The target was a DUF2867 domain-containing protein.

Target sequence: MTAPTFRSLAFADAGRFDYGDVILASKPPGTTDDPRVWAETLFSPASAPLWVKAAMGVRMALAPLIGLESAPAGVFDVRRVEGDEALIEYVDAHLTFRCAVGVDAAAAVVRVTTVVTFNDWRGRVYFTPVSLAHPLVVNAMLHRARRILASRR

Starting nanobody, numbered sequentially along the chain: DVQLVESGGGLVQAGGSLGLSCAASGTLSRTNVMGWYRQAPGKQREMVATSDSGGSIDYADSAKGRFTISRDNAKNTVYLQMNSLKPEDTAVYYCNYVRVGRSLTFDSYWGQGTQVTVSS

All structures and changes in binding were predicted computationally, and none was confirmed by measurement.

The first round applied S56T and L104V to the starting nanobody, the initial template. In CDR2, S56 had hydrogen-bonded to the target's helical H143 and R146; in CDR3, L104 had nestled against target F11, F17, G20, D21 and V22. Under these substitutions, predicted affinity moved downward, and the variant could not be placed reliably. Threonine's extra methyl may have crowded the helix, or valine may have been too short for its largely hydrophobic site.

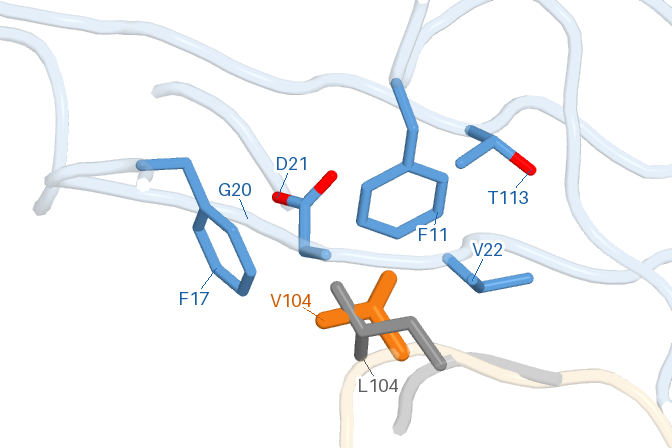
L104V beside target F11, F17 and G20–V22, with the old side chain in gray, the new one in orange and target residues in blue. Dashes in these pictures mark polar contacts in a single prediction; only those that persist from model to model count as bonds in the text.

Round two combined T31I, at a CDR1 residue resting on target L24, with S56G, which removed the hydroxyl bonded to target H143 and R146. According to the structural model, the pair greatly increased binding, and both substitutions entered the template. I31 reached target I23 as well as L24, while G56 only grazed the helix. The binder's D52 gained a hydrogen bond to target H143 and its V33 met L24, although its V98 left V109. Isoleucine probably suited the hydrophobic strand, and glycine may have let CDR2 settle closer, but their contributions were not separated.

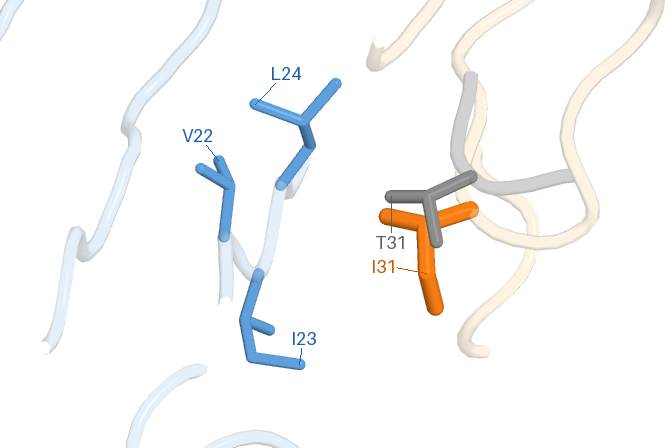
T31I beside target V22, I23 and L24.

Round three introduced V33A in CDR1 and V100W in CDR3. V33 had contacted target L24 and V109, and V100 had contacted V22 and L24. The variant was predicted to lose much of its affinity, and no dependable complex emerged. Alanine may have left the hydrophobic strand surface uncovered, or tryptophan may have been too bulky there.

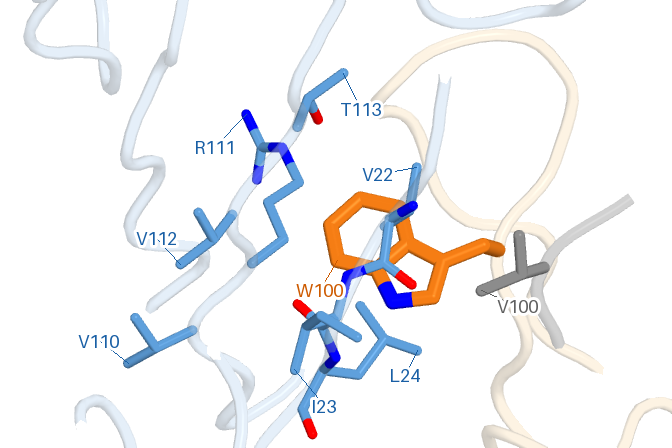
V100W laid onto the template's pose, near target V22–L24 and V110–T113.

Round four altered CDR2 with D52L and I57F. D52 had lain against target A25 and hydrogen-bonded to H143 and the S26 backbone, whereas I57 had only brushed R146. Against the template, the computed outcome was strongly negative for binding, and the binding mode was uncertain. Leucine cannot form aspartate's side-chain hydrogen bonds, a plausible cause, though the phenylalanine may have contributed.

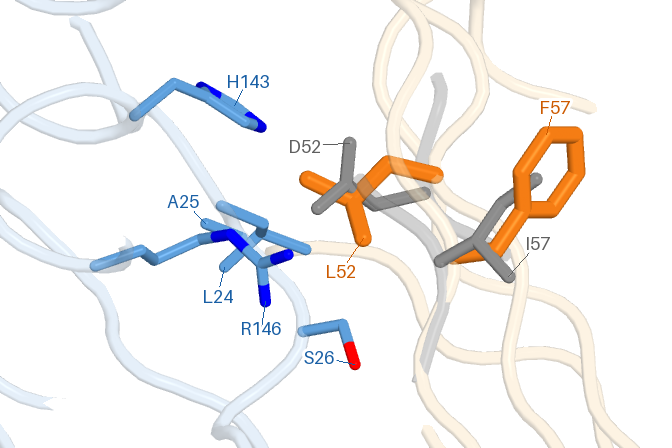
D52L and I57F laid onto the template's pose, near target L24–S26, H143 and R146.

Round five paired N32T, at a CDR1 residue skimming target L24, with D52E, which lengthened the acid lying between target S26 and H143. The variant's modelled binding underperformed the template. T32 made no lasting contact, but E52 kept the aspartate's partners and added a salt bridge to target R146. The binder's I31 lost target I23, while its Y37, V98 and F106 gained contacts. These changes did not readily explain the decline.

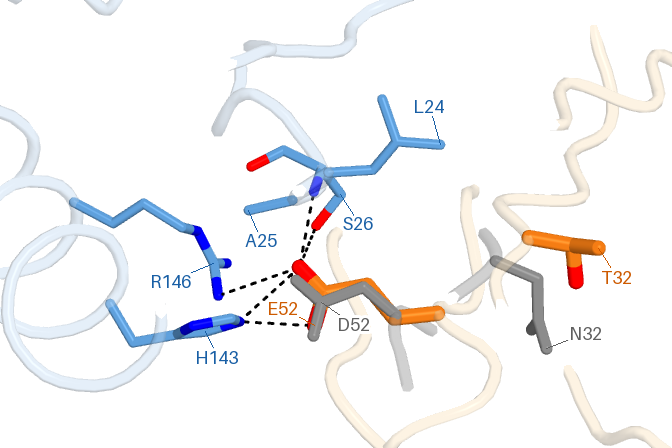
D52E and N32T near target L24–S26, H143 and R146.

Round six made Y59E in CDR2 and D107E in CDR3, at residues in marginal contact with target P29 and T5, respectively. Under these substitutions, predicted affinity went down. E59 remained at the fringe of P29, E107 had no consistent partner, and the binder's L104 lost target F17. CDR3 may have shifted, with neither glutamate offering anything in return.

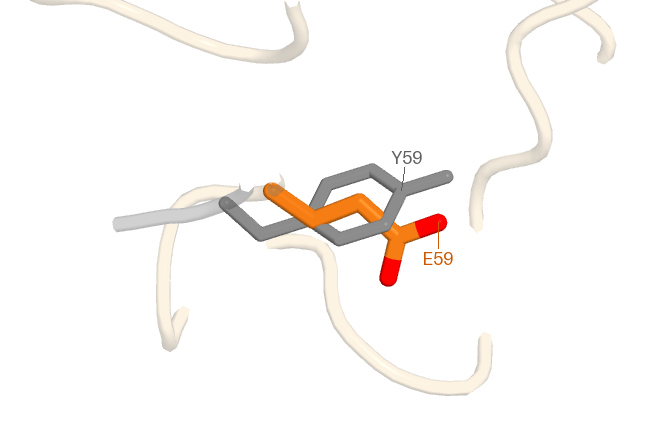
Y59E, with no target residue close enough to be drawn.

Round seven brought R30S and G56L. In CDR1, R30 had lacked a regular partner, while G56 had lain just within reach of target H143 and R146. The binder's computed affinity moved sharply downward, and its position on the target was unresolved. Leucine may have found too little room beside the helix, although an indirect role for R30 could not be excluded.

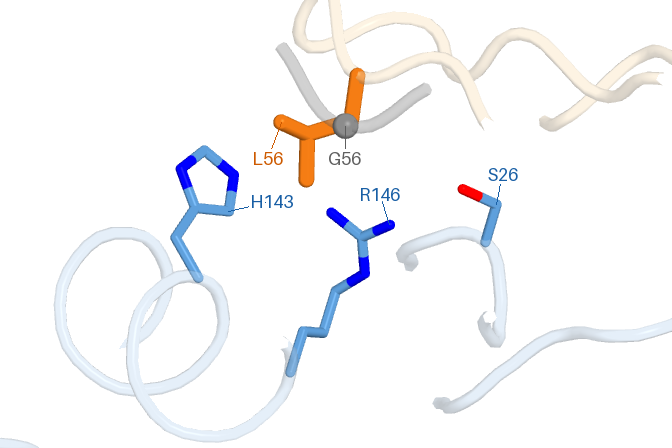
G56L near target S26, H143 and R146.

Round eight combined I31V with D58H in CDR2. I31 had covered target I23 and L24; D58 had hydrogen-bonded to target S26, leaned on P28 and P29, and formed a salt bridge with R146. In the structural model, the pair decreased binding. V31 retained only L24. H58 preserved the S26 and proline contacts but not the salt bridge, which the binder's D52 took over while losing target H143. Removing a negative charge beside the arginine may thus have unsettled the polar network.

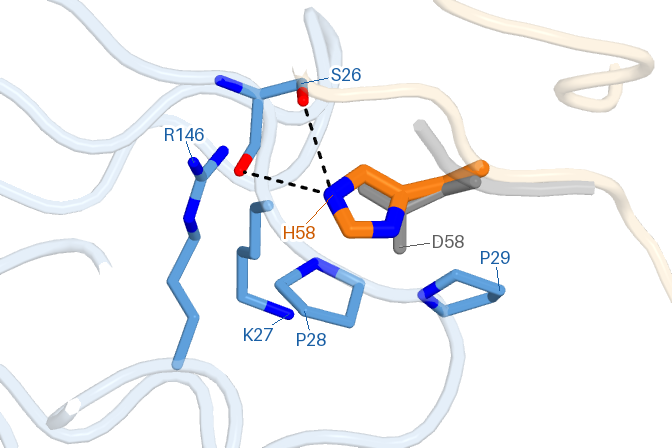
D58H near target S26–P29 and R146.

Round nine made D52V and G54T in CDR2. D52 had bridged the target's S26 backbone and H143, and G54 had lightly touched target N139 and H143. A large loss of affinity was predicted, with no trustworthy placement. Valine would have forfeited the hydrogen bonds, and threonine may have crowded the helix or strained the loop.

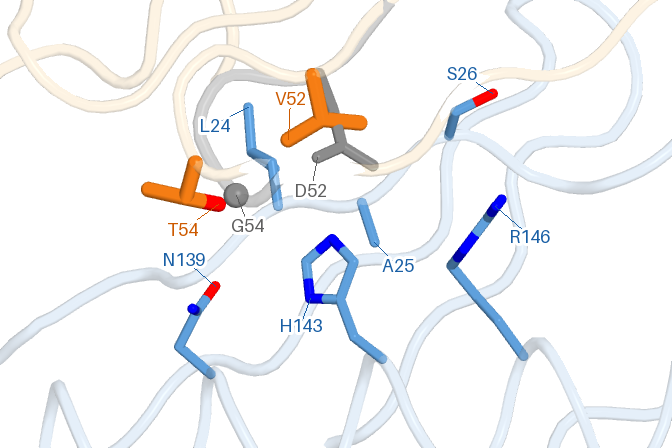
D52V and G54T laid onto the template's pose, near target L24–S26, N139, H143 and R146.

Round ten joined V33D, at the valine contacting target L24 and V109, to R102G, at a CDR3 residue with no persistent contact. Relative to the template, the computed outcome was heavily negative, and the complex was poorly defined. Burying a carboxylate against hydrocarbon is costly, so V33D was the likelier cause, though glycine could also have loosened CDR3.

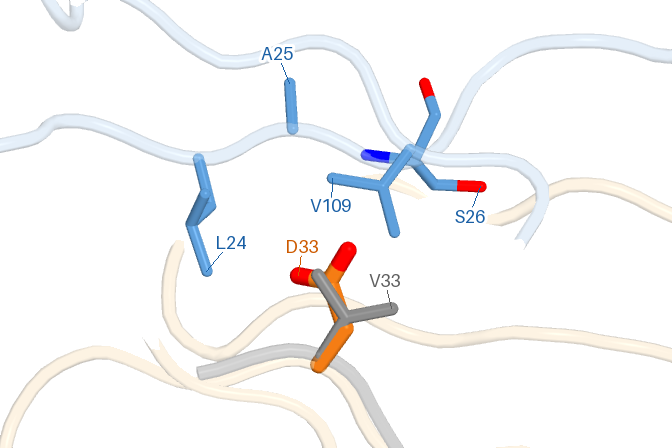
V33D laid onto the template's pose, near target L24–S26 and V109.

Round eleven introduced N32V and G56Y, where the old residues had only grazed the target, N32 at L24 and G56 at H143 and R146. Predicted binding fell far short of the template's, and no reliable arrangement was found. Tyrosine, like leucine, may have been too large for position 56, but the effect of V32 was unknown.

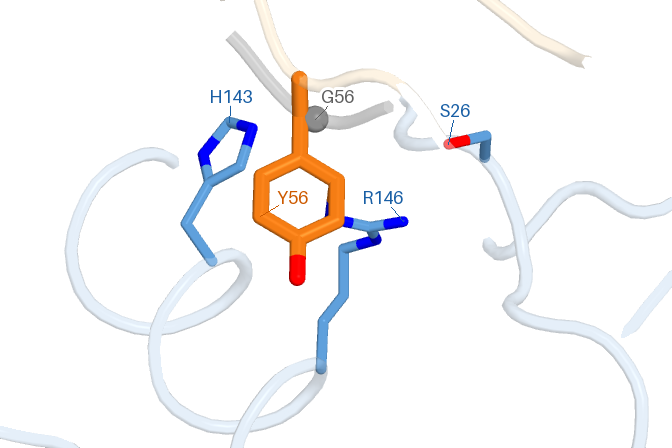
G56Y near target S26, H143 and R146.

Round twelve paired G56T, again at the glycine beside target H143 and R146, with T105M, at a CDR3 residue lacking a stable partner. Modelled affinity went down steeply, leaving the binder's orientation in doubt. Threonine at position 56 had now accompanied two declines, suggesting that even a small branched side chain fitted poorly, although it was never tested alone.

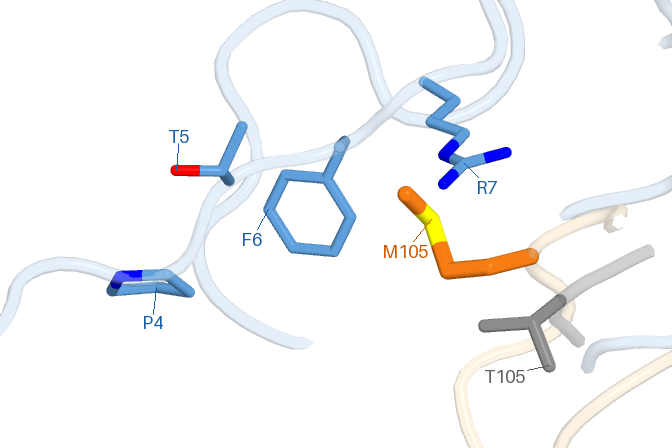
T105M near target P4, T5, F6 and R7.

Round thirteen made D52T and T105N. D52 had hydrogen-bonded to target S26 and H143, while T105 had held no regular contact. Under this pair, predicted affinity moved far downward, and the model settled on no credible complex. Threonine is polar but lacks aspartate's charge and geometry, so polarity alone may not have sufficed at position 52.

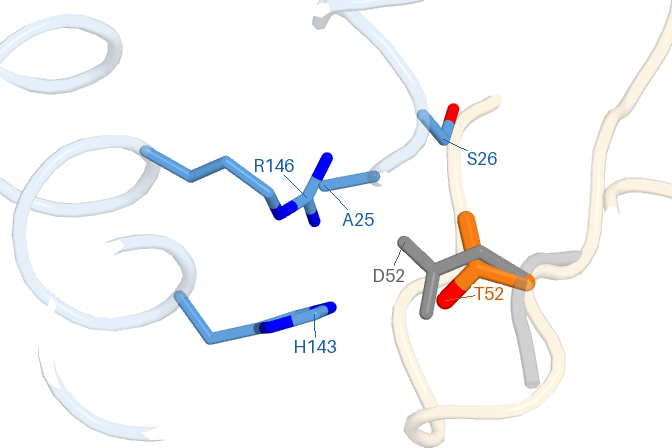
D52T laid onto the template's pose, near target A25, S26, H143 and R146.

Round fourteen combined D58N, at the aspartate paired with target R146, and D107E, at the one skirting target T5. According to the model, binding decreased greatly, and the docking was unreliable. Asparagine kept aspartate's shape without its charge, again suggesting that the salt bridge mattered. However, D107E had also featured in an earlier decline.

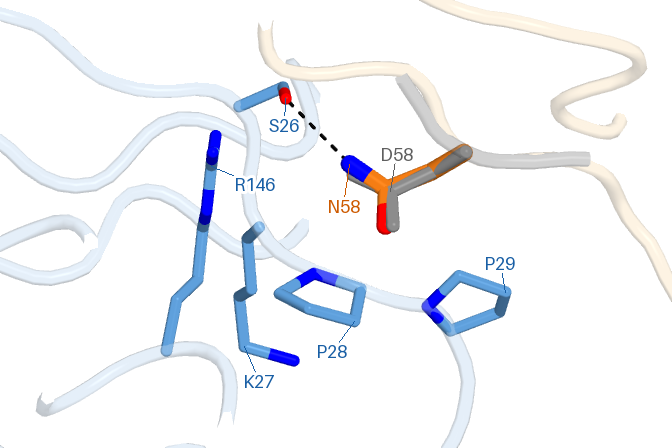
D58N near target S26–P29 and R146.

Round fifteen applied D52E and G54L, replacing the aspartate bonded to target S26 and H143 and the glycine bordering target N139 and H143. The variant was expected to lose considerable affinity and could not be positioned with confidence. Because E52 had allowed a defined complex in round five, leucine crowding the helix was a plausible additional penalty.

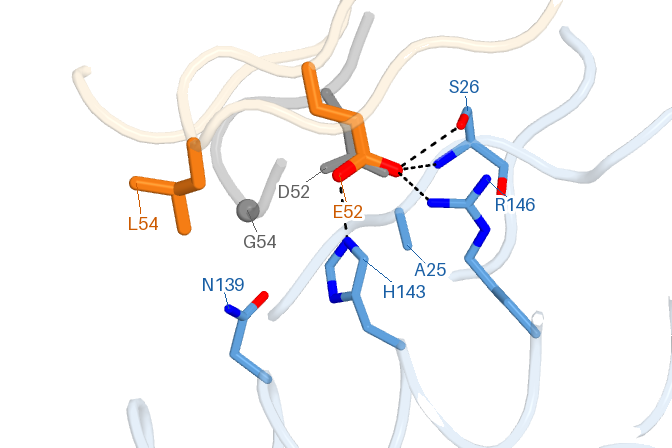
D52E and G54L near target A25, S26, N139, H143 and R146.

Round sixteen paired I31V with L104Y. I31 had rested on target I23 and L24, and L104 against target F11, F17 and G20–V22. The computed outcome was essentially flat for binding, so the template was kept. Both new residues preserved these contacts, and Y104 added a hydrogen bond to the target's G20 backbone. The site evidently accommodated an aromatic ring, though small opposing effects could have cancelled.

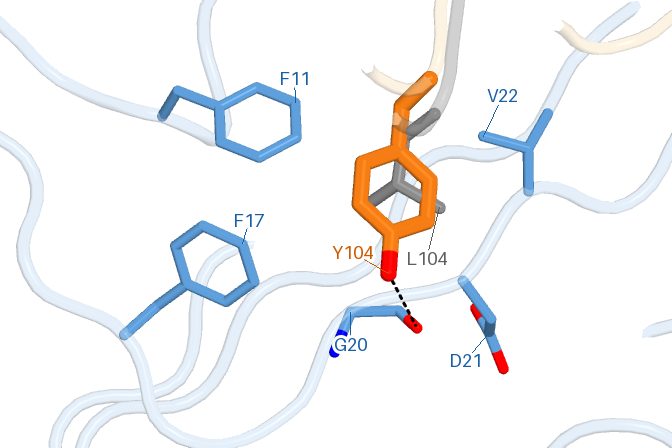
L104Y beside target F11, F17 and G20–V22.

Round seventeen combined L104Y, at the leucine beside target F11, F17 and G20–V22, with F106V, at a CDR3 residue lying on target L24 and V109. Predicted binding far outperformed the template, and both substitutions were retained. Y104 again bonded to the target's G20 backbone. V106 contacted target L24 and R111 and formed a main-chain hydrogen bond with F6, while the binder's V98 regained target V109. The smaller, strand-favoring valine may have helped CDR3 align with the target's N-terminal segment. Round sixteen pointed toward F106V as the larger contributor, but it was never tested without Y104.

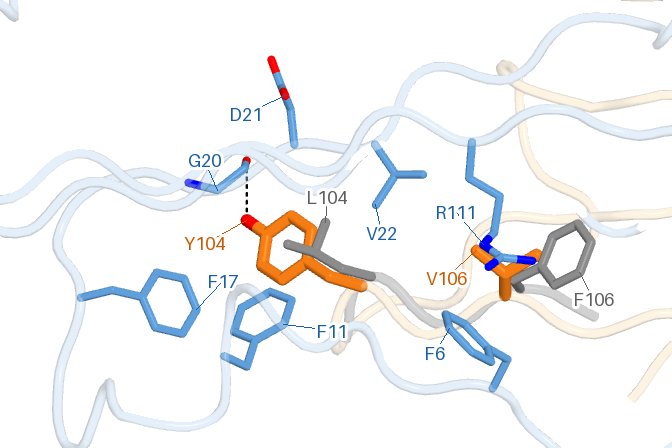
L104Y and F106V beside target F6, F11, F17, G20–V22 and R111.

This variant, carrying T31I, S56G, L104Y and F106V, was the best overall, with a confidently modelled interface and predicted binding far above that of the starting nanobody.

Final sequence: DVQLVESGGGLVQAGGSLGLSCAASGTLSRINVMGWYRQAPGKQREMVATSDSGGGIDYADSAKGRFTISRDNAKNTVYLQMNSLKPEDTAVYYCNYVRVGRSYTVDSYWGQGTQVTVSS

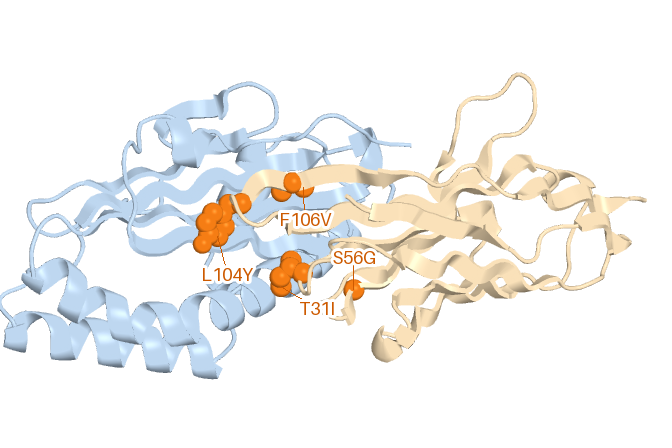
The whole final complex, with the target in pale blue, the binder in pale orange and the side chains that differ from the start as orange spheres.

Taken together, the predictions favored modest hydrophobic side chains over the target's V22–A25 strand and V109, supplied by binder I31, V33, V98, V100 and V106. They favored a longer hydrophobic or aromatic residue at binder position 104, against target F11 and F17, where tyrosine could also bond to the G20 backbone. In the best model, binder V106, S108 and W110 made main-chain bonds to target F6, A3 and M1, while framework Y37 and M47 met target A107 and P29.

On the polar side, the predictions favored aspartate at binder position 52 for target S26 and H143, aspartate at 58 for S26 and R146, and glycine at 54 and 56 beside the helix. With the caveat that substitutions always came in pairs, they argued against replacing either aspartate, enlarging either glycine, shrinking or charging position 33, shortening 104, lengthening the acid at 107, or placing tryptophan at 100.